# Substitutions in a minibinder against troponin C

Target, lophotrochozoan troponin C (possibly a single domain): ATEVFKKFDKRGQDKISTNDLGPAFRALNLTIKPDLLKEWADQVDDDATGFIDLKGFLIVYGKKLQDDQDEKDLREAFRVLDKNRRGEIDVEDLRWILKSLGDDLTEEEIDEMIRDTDTDGSGFVDFDGKFSAT

Starting binder, 74 residues: SKAMRRRELKRRWDVYFFKFLAYYVFYLELKKNAEENGDDSEEVKRKLAELKKKLKELRAKMKEYKKKLKEVDQ

This is the structural model for those sequences.
């Protein structure tokens, strides 16, 4: 990642324009949605200078790598849990799984977990709702 | 930024929760299959212990991120 930053830092001033972040990450074979990239850039460009130094670039890079790992993990978990292949999971199926653990989880703990995951109260959860909410 | 921090923490909690559920399904299926076939091998015992250890780690991560979310909401 450092090598790509240096290629975009043409004047050697330890900064690249926030407008160059998209192209710079594409040079690393990473694509970040423009709205998300703007949010991450704003987090590391506290003074709104319009530029990012190497440290800020590497922070955004780390966020993208974690985001990709989260997508992979969540997609795999949904594949295991979505037995009906509908693209969504009935919350009561999750409750049944949690109750099968026996005495390790109390009814209160199960209820809390269900409330925490079913944030809109619909009784269903889907991958896009859990991942794309960012 | 507080709203962005909260979204990131909630996403982390969700990932751990669904991983926990998936690993728990694997654990239950392996345990059931072993019981039905009378498979008491050391390999099966090792796999069950490994999965149970992973489940404990995931639950601990869920608790950690739930605490962080409460702190942000304060």
């Amino acid at each position: 990642a450092t090598e790509v930053f240096k290629k975009f830092d043409k004047r050697g001033q330890d900064k690249i324009s926030t407008n160059d972040l998209g192209p710079a990450f594409r040079a690393l074979n990473l694509t970040i949605k423009p709205d998300l990239l703007k949010e991450w850039a704003d987090q590391v460009d506290d003074d709104a200078t319009g530029f990012i130094d190497l440290k800020g670039f590497l922070i955004v890079y780390g966020k993208k790598l974690q985001d990709d790992q989260d997508e992979k993990d969540l997609r795999e978990a949904f594949r295991v849990l979505d037995k009906n292949r509908r693209g969504e999971i009935d919350v009561e199926d999750l409750r049944w799984i949690l109750k099968s653990l026996g005495d390790d989880l109390t009814e209160e703990e199960i209820d809390e977990m269900i409330r925490d995951t079913d944030t809109d109260g619909s009784g269903f959860v889907d991958f896009d709702g859990k991942f794309s909410a960012t | 930024s507080k709203a962005m921090r909260r979204r990131e923490l909630k996403r982390r909690w969700d990932v751990y929760f669904f991983k926990f559920l998936a690993y728990y399904v694997f654990y239950l299926e392996l345990k059931k299959n072993a019981e039905e076939n009378g498979d008491d091998s050391e390999e099966v015992k090792r796999k069950l212990a490994e999965l149970k250890k992973k489940l404990k780690e995931l639950r601990a991560k869920m608790k950690e991120y739930k605490k962080k979310l409460k702190e942000v909401d304060q």

The binder's first helix lay along a hydrophobic target surface including Leu74, Phe78, Leu81, Ile97 and Leu98, bordered by acidic residues such as Asp67, Asp70 and Asp73. Its second helix met the target around Glu109 to Asp116.

Every structure and binding effect described here was computed, not measured. All substitutions were in the binder, and each mutant was built on and compared with the baseline, the best design up to that point.

## 1. p.Lys10Gln

Introducing p.Lys10Gln gave no real shift in predicted binding. Glutamine kept this first-helix position's hydrogen bond to the backbone of target Asp116 and removed a positive charge near target Lys130. That repulsion had apparently cost little, and lysine stayed.

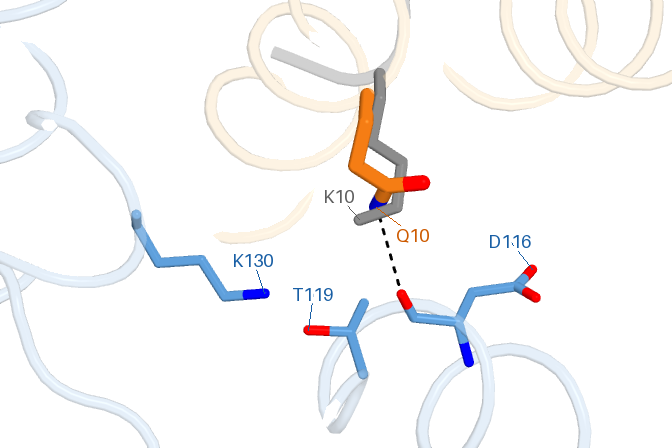
The p.Lys10Gln site beside target Asp116, Thr119 and Lys130, with the old side chain gray, the new one orange and target residues blue. Only one of the repeated predictions is pictured each time, with dashes for its possible hydrogen bonds; a bond that most other predictions lack is treated as absent in the text.

## 2. p.Glu29Asp

Following p.Glu29Asp, modelled binding was essentially unaltered. The shorter acid lost the salt bridge to Lys83 in a target loop, suggesting that this peripheral pairing contributed little. The baseline kept glutamate.

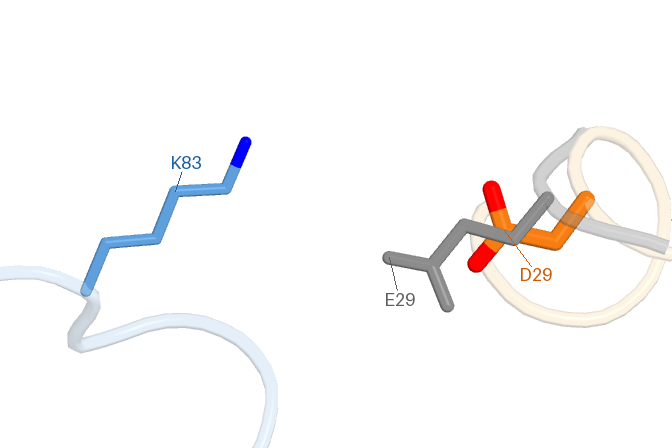
The p.Glu29Asp substitution with target Lys83.

## 3. p.Arg7Val

The p.Arg7Val mutant was predicted to bind about as well as the baseline. Arginine, early in the first helix, had paired with target Glu39, whereas valine only grazed target Ala133. This salt bridge also seemed dispensable, though arginine remained.

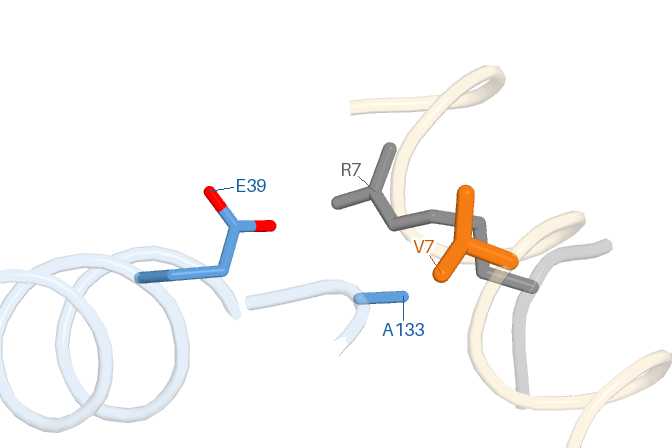
The p.Arg7Val substitution with target Glu39 and Ala133.

## 4. p.Arg11Leu

Against the baseline, p.Arg11Leu left predicted affinity about level. Leucine preserved the contact with target Phe131 but could not replace the salt bridge to target Asp67. The charge appeared unnecessary, but leucine offered no advantage and was dropped.

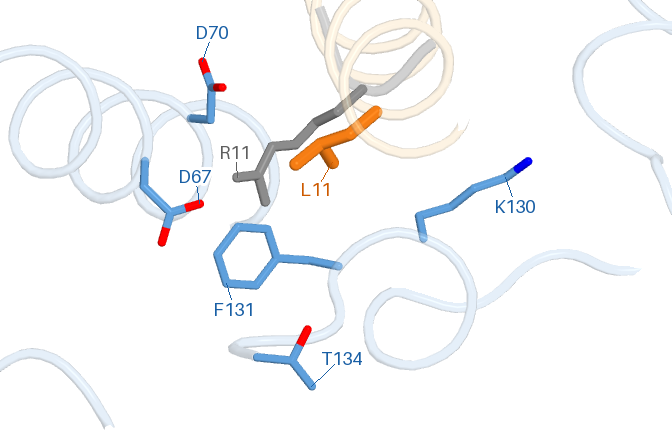
The p.Arg11Leu substitution near target Asp67, Asp70 and Phe131.

## 5. p.Leu21Val

Introducing p.Leu21Val produced no clear change in computed binding, and it was not kept. In the middle of the hydrophobic face, valine still touched target Leu81 and Ile97 but no longer reached Leu94 or Leu98. Binder Phe17 picked up target Leu94, perhaps compensating.

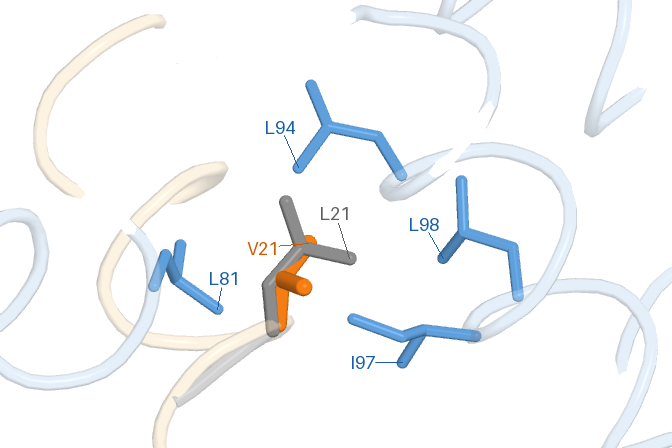
The p.Leu21Val substitution among target Leu81, Leu94, Ile97 and Leu98.

## 6. p.Phe17Trp

Following p.Phe17Trp, predicted binding was sharply reduced. Tryptophan kept phenylalanine's contacts with target Leu98, Met113 and Thr117, and added a hydrogen bond to the last. However, binder Trp13 lost target Thr117, and binder Arg7 and Glu8 lost their salt bridges. The larger ring may have disturbed the seating of the helix, and Phe17 stayed.

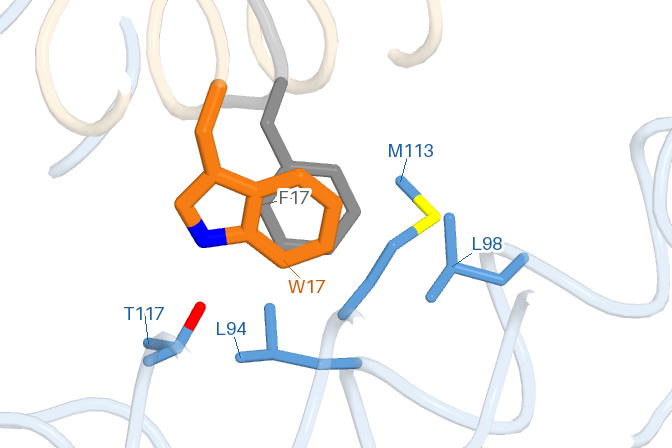
The p.Phe17Trp substitution among target Leu94, Leu98, Met113 and Thr117.

## 7. p.Val25Ile

The p.Val25Ile mutant bound worse in the model and was discarded. Isoleucine retained target Val80 and Ile97 and additionally reached Leu81. The contacts did not explain the decline, although the extra methyl group might have crowded an already filled space.

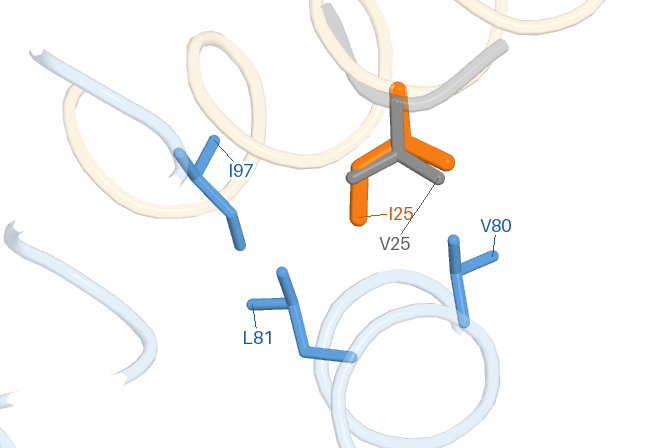
The p.Val25Ile substitution with target Val80, Leu81 and Ile97.

## 8. p.Arg12Ile

Relative to the baseline, p.Arg12Ile greatly lowered predicted affinity. Arginine had rested against target Gln66 and Asp70, forming a salt bridge with the latter, while isoleucine found no stable partner. Farther along, binder Leu21 lost target Leu94 and binder Ala22 lost target Val80. The long, charged side chain probably helped position the helix, and it was retained.

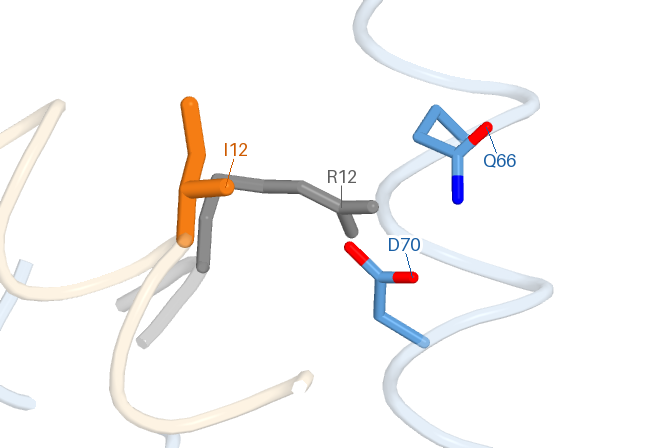
The p.Arg12Ile substitution with target Gln66 and Asp70.

## 9. p.Arg11Gln

Introducing p.Arg11Gln brought an improvement in predicted binding. Glutamine still touched target Phe131 and replaced the Asp67 salt bridge with hydrogen bonds to both target Asp67 and Asp70. Since leucine had made no difference here, the benefit plausibly came from the amide engaging both acids, rather than simply from losing arginine. This mutant became the baseline.

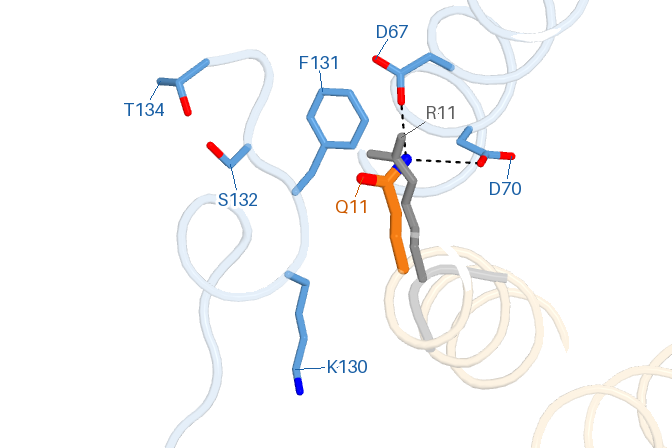
The p.Arg11Gln substitution near target Asp67, Asp70 and Phe131.

## 10. p.Met4Arg/p.Tyr24Phe/p.Arg59Pro

Following p.Met4Arg/p.Tyr24Phe/p.Arg59Pro, computed binding was reduced, and the baseline stood. Binder Arg4 gained a salt bridge to target Glu39. Phe24 kept the packing but, lacking a hydroxyl, lost the hydrogen bonds to the backbone of target Ser100 and Leu101. In the second helix, Pro59 gave up target Leu105 and Glu109. Proline's tendency to disrupt helices made it a suspect, but no substitution was isolated.

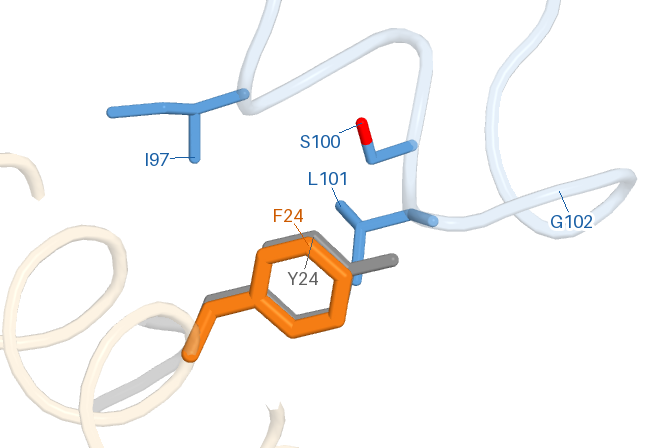
The p.Tyr24Phe substitution with target Ile97, Ser100, Leu101 and Gly102.

## 11. p.Ala22Met

The p.Ala22Met mutant was predicted to bind better and became the baseline. Methionine kept alanine's contacts with target Ala77 and Val80 and extended to Glu76, so the flexible side chain may have helped by covering more of that helix. Meanwhile, binder Tyr24 gained target Leu98 and lost its hydrogen bonds to the target backbone, suggesting that they were not essential.

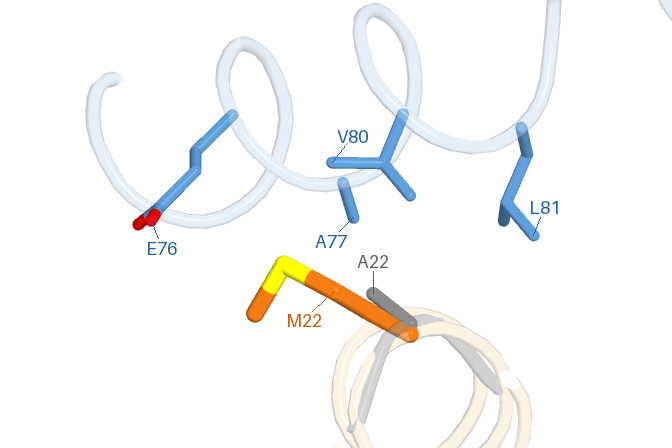
The p.Ala22Met substitution with target Glu76, Ala77, Val80 and Leu81.

## 12. p.Arg7Lys/p.Met22Ala/p.Tyr24Gln

Compared with the baseline, p.Arg7Lys/p.Met22Ala/p.Tyr24Gln raised predicted affinity, and all three were carried forward. Binder Lys7 lost the pairing with target Glu39 and only brushed Ser132, while the restored Ala22 gave up target Glu76. Gln24 lay against target Ile97 and Leu101 and hydrogen-bonded to Ser100. Nearby, binder Phe20 gained target Leu101 and binder Leu28 gained target Trp96. A slimmer polar residue at position 24 may have let its neighbors settle, but the credit could not be apportioned.

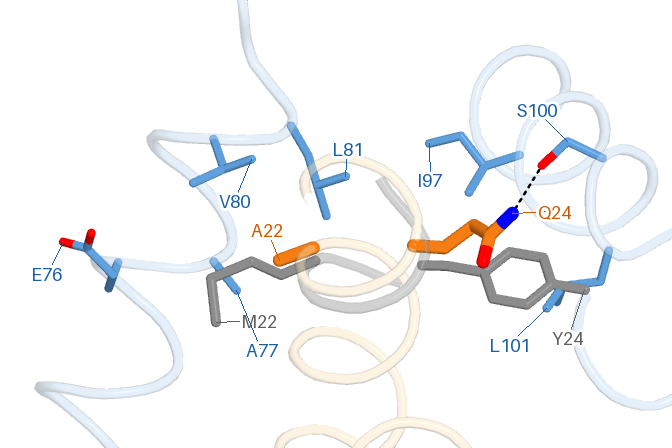
The p.Tyr24Gln and p.Met22Ala substitutions near target Glu76, Ala77, Val80, Ile97, Ser100 and Leu101.

## 13. p.Phe26Leu

Introducing p.Phe26Leu caused no appreciable shift in modelled binding. Both side chains rested on target Val80, so this contact did not seem to need an aromatic ring. The baseline kept phenylalanine.

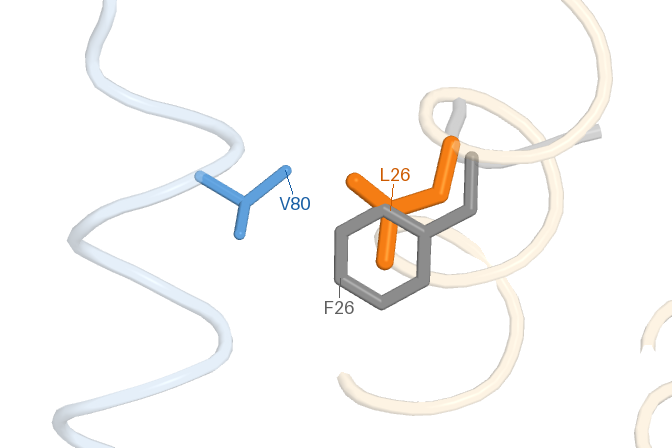
The p.Phe26Leu substitution with target Val80.

## 14. p.Arg12Val

Following p.Arg12Val, predicted binding fell steeply, and the mutant was set aside. The binder shifted on the target, with valine meeting target Leu36 instead of Gln66 and Asp70. Binder Glu8 lost target Lys63, and binder Gln11 lost target Asp67. As with isoleucine, a branched hydrophobic residue seemed unable to hold the helix at this acidic patch.

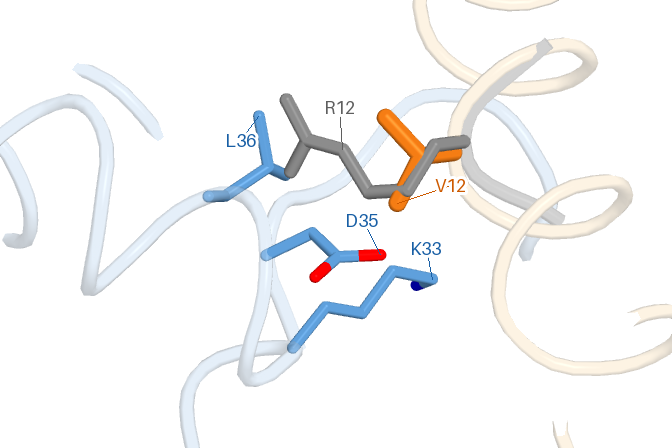
The p.Arg12Val substitution near target Lys33, Asp35 and Leu36, with the old binder laid onto the new pose.

## 15. p.Arg12Lys/p.Gln24Lys/p.Arg59Tyr

The p.Arg12Lys/p.Gln24Lys/p.Arg59Tyr mutant was predicted to bind far worse and was not kept. Binder Lys12 paired with target Glu39 instead of Asp70, which binder Gln11 also lost. Lys24 gained a salt bridge to target Asp103 and hydrogen bonds to the target backbone. Tyr59 kept target Leu105 and Met113 but exchanged the Glu109 salt bridge for a hydrogen bond. The decline matched the other Arg12 replacements, hinting that charge alone was insufficient there, although the accompanying substitutions could have contributed.

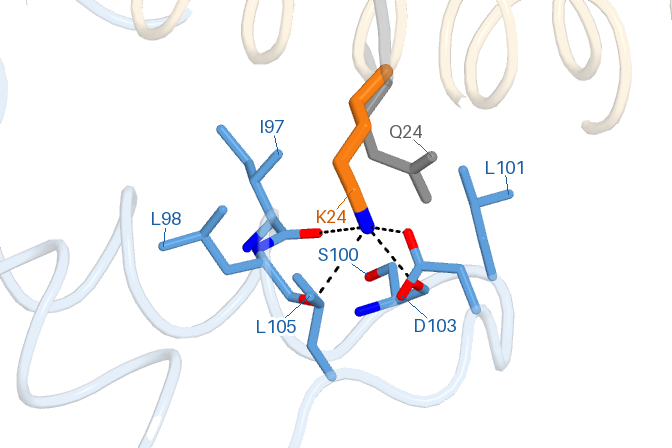
The p.Gln24Lys substitution near target Ile97, Leu98, Ser100 and Asp103, with the old binder laid onto the new pose.

## 16. p.Leu28Met

Against the baseline, p.Leu28Met kept predicted affinity about the same. Methionine touched target Trp96 and Ser100 just as leucine had, suggesting that either suited this spot late in the first helix. Leucine stayed.

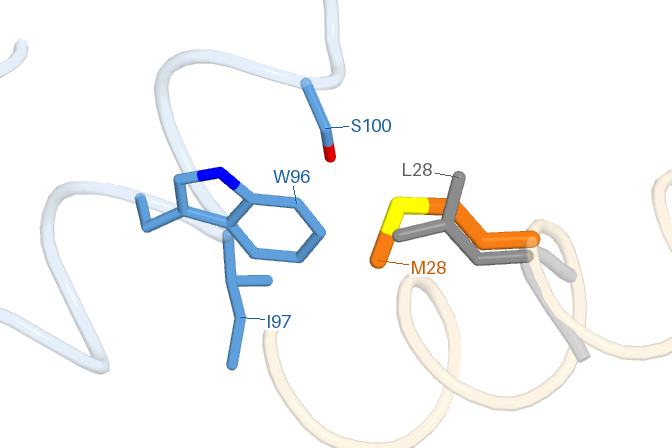
The p.Leu28Met substitution with target Trp96, Ile97 and Ser100.

## The final design and the target's preferences

The best design was mutant 12, which differed from the start by p.Arg7Lys/p.Arg11Gln/p.Tyr24Gln. It was predicted to bind far better than the start, with a confidently modelled interface.

Final binder: SKAMRRKELKQRWDVYFFKFLAYQVFYLELKKNAEENGDDSEEVKRKLAELKKKLKELRAKMKEYKKKLKEVDQ

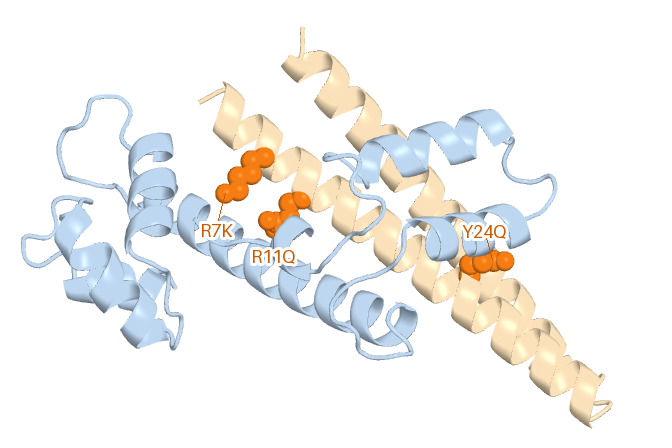
The final complex, with the target pale blue, the binder pale orange and side chains differing from the start as orange spheres.

The predictions favored a hydrophobic helical face, built on binder Phe17, Phe18, Leu21 and Val25, with polar residues at its borders. Phe18 was never varied, and position 21 tolerated valine. At the target's Asp67 and Asp70, the models preferred glutamine at binder position 11 and arginine at 12. Gln24 beside target Ser100 belonged to the best combination but was never tested alone. Methionine at 22 helped alongside Tyr24 and remained untested with Gln24. Binder positions 7, 10, 26, 28 and 29 accepted the alternatives tried.

The predictions argued against enlarging Phe17 or Val25, even for an added contact, and more tentatively against proline in the second helix. Most consistently, they argued against replacing Arg12, whose every replacement lost target Asp70 and came with a large drop in computed binding.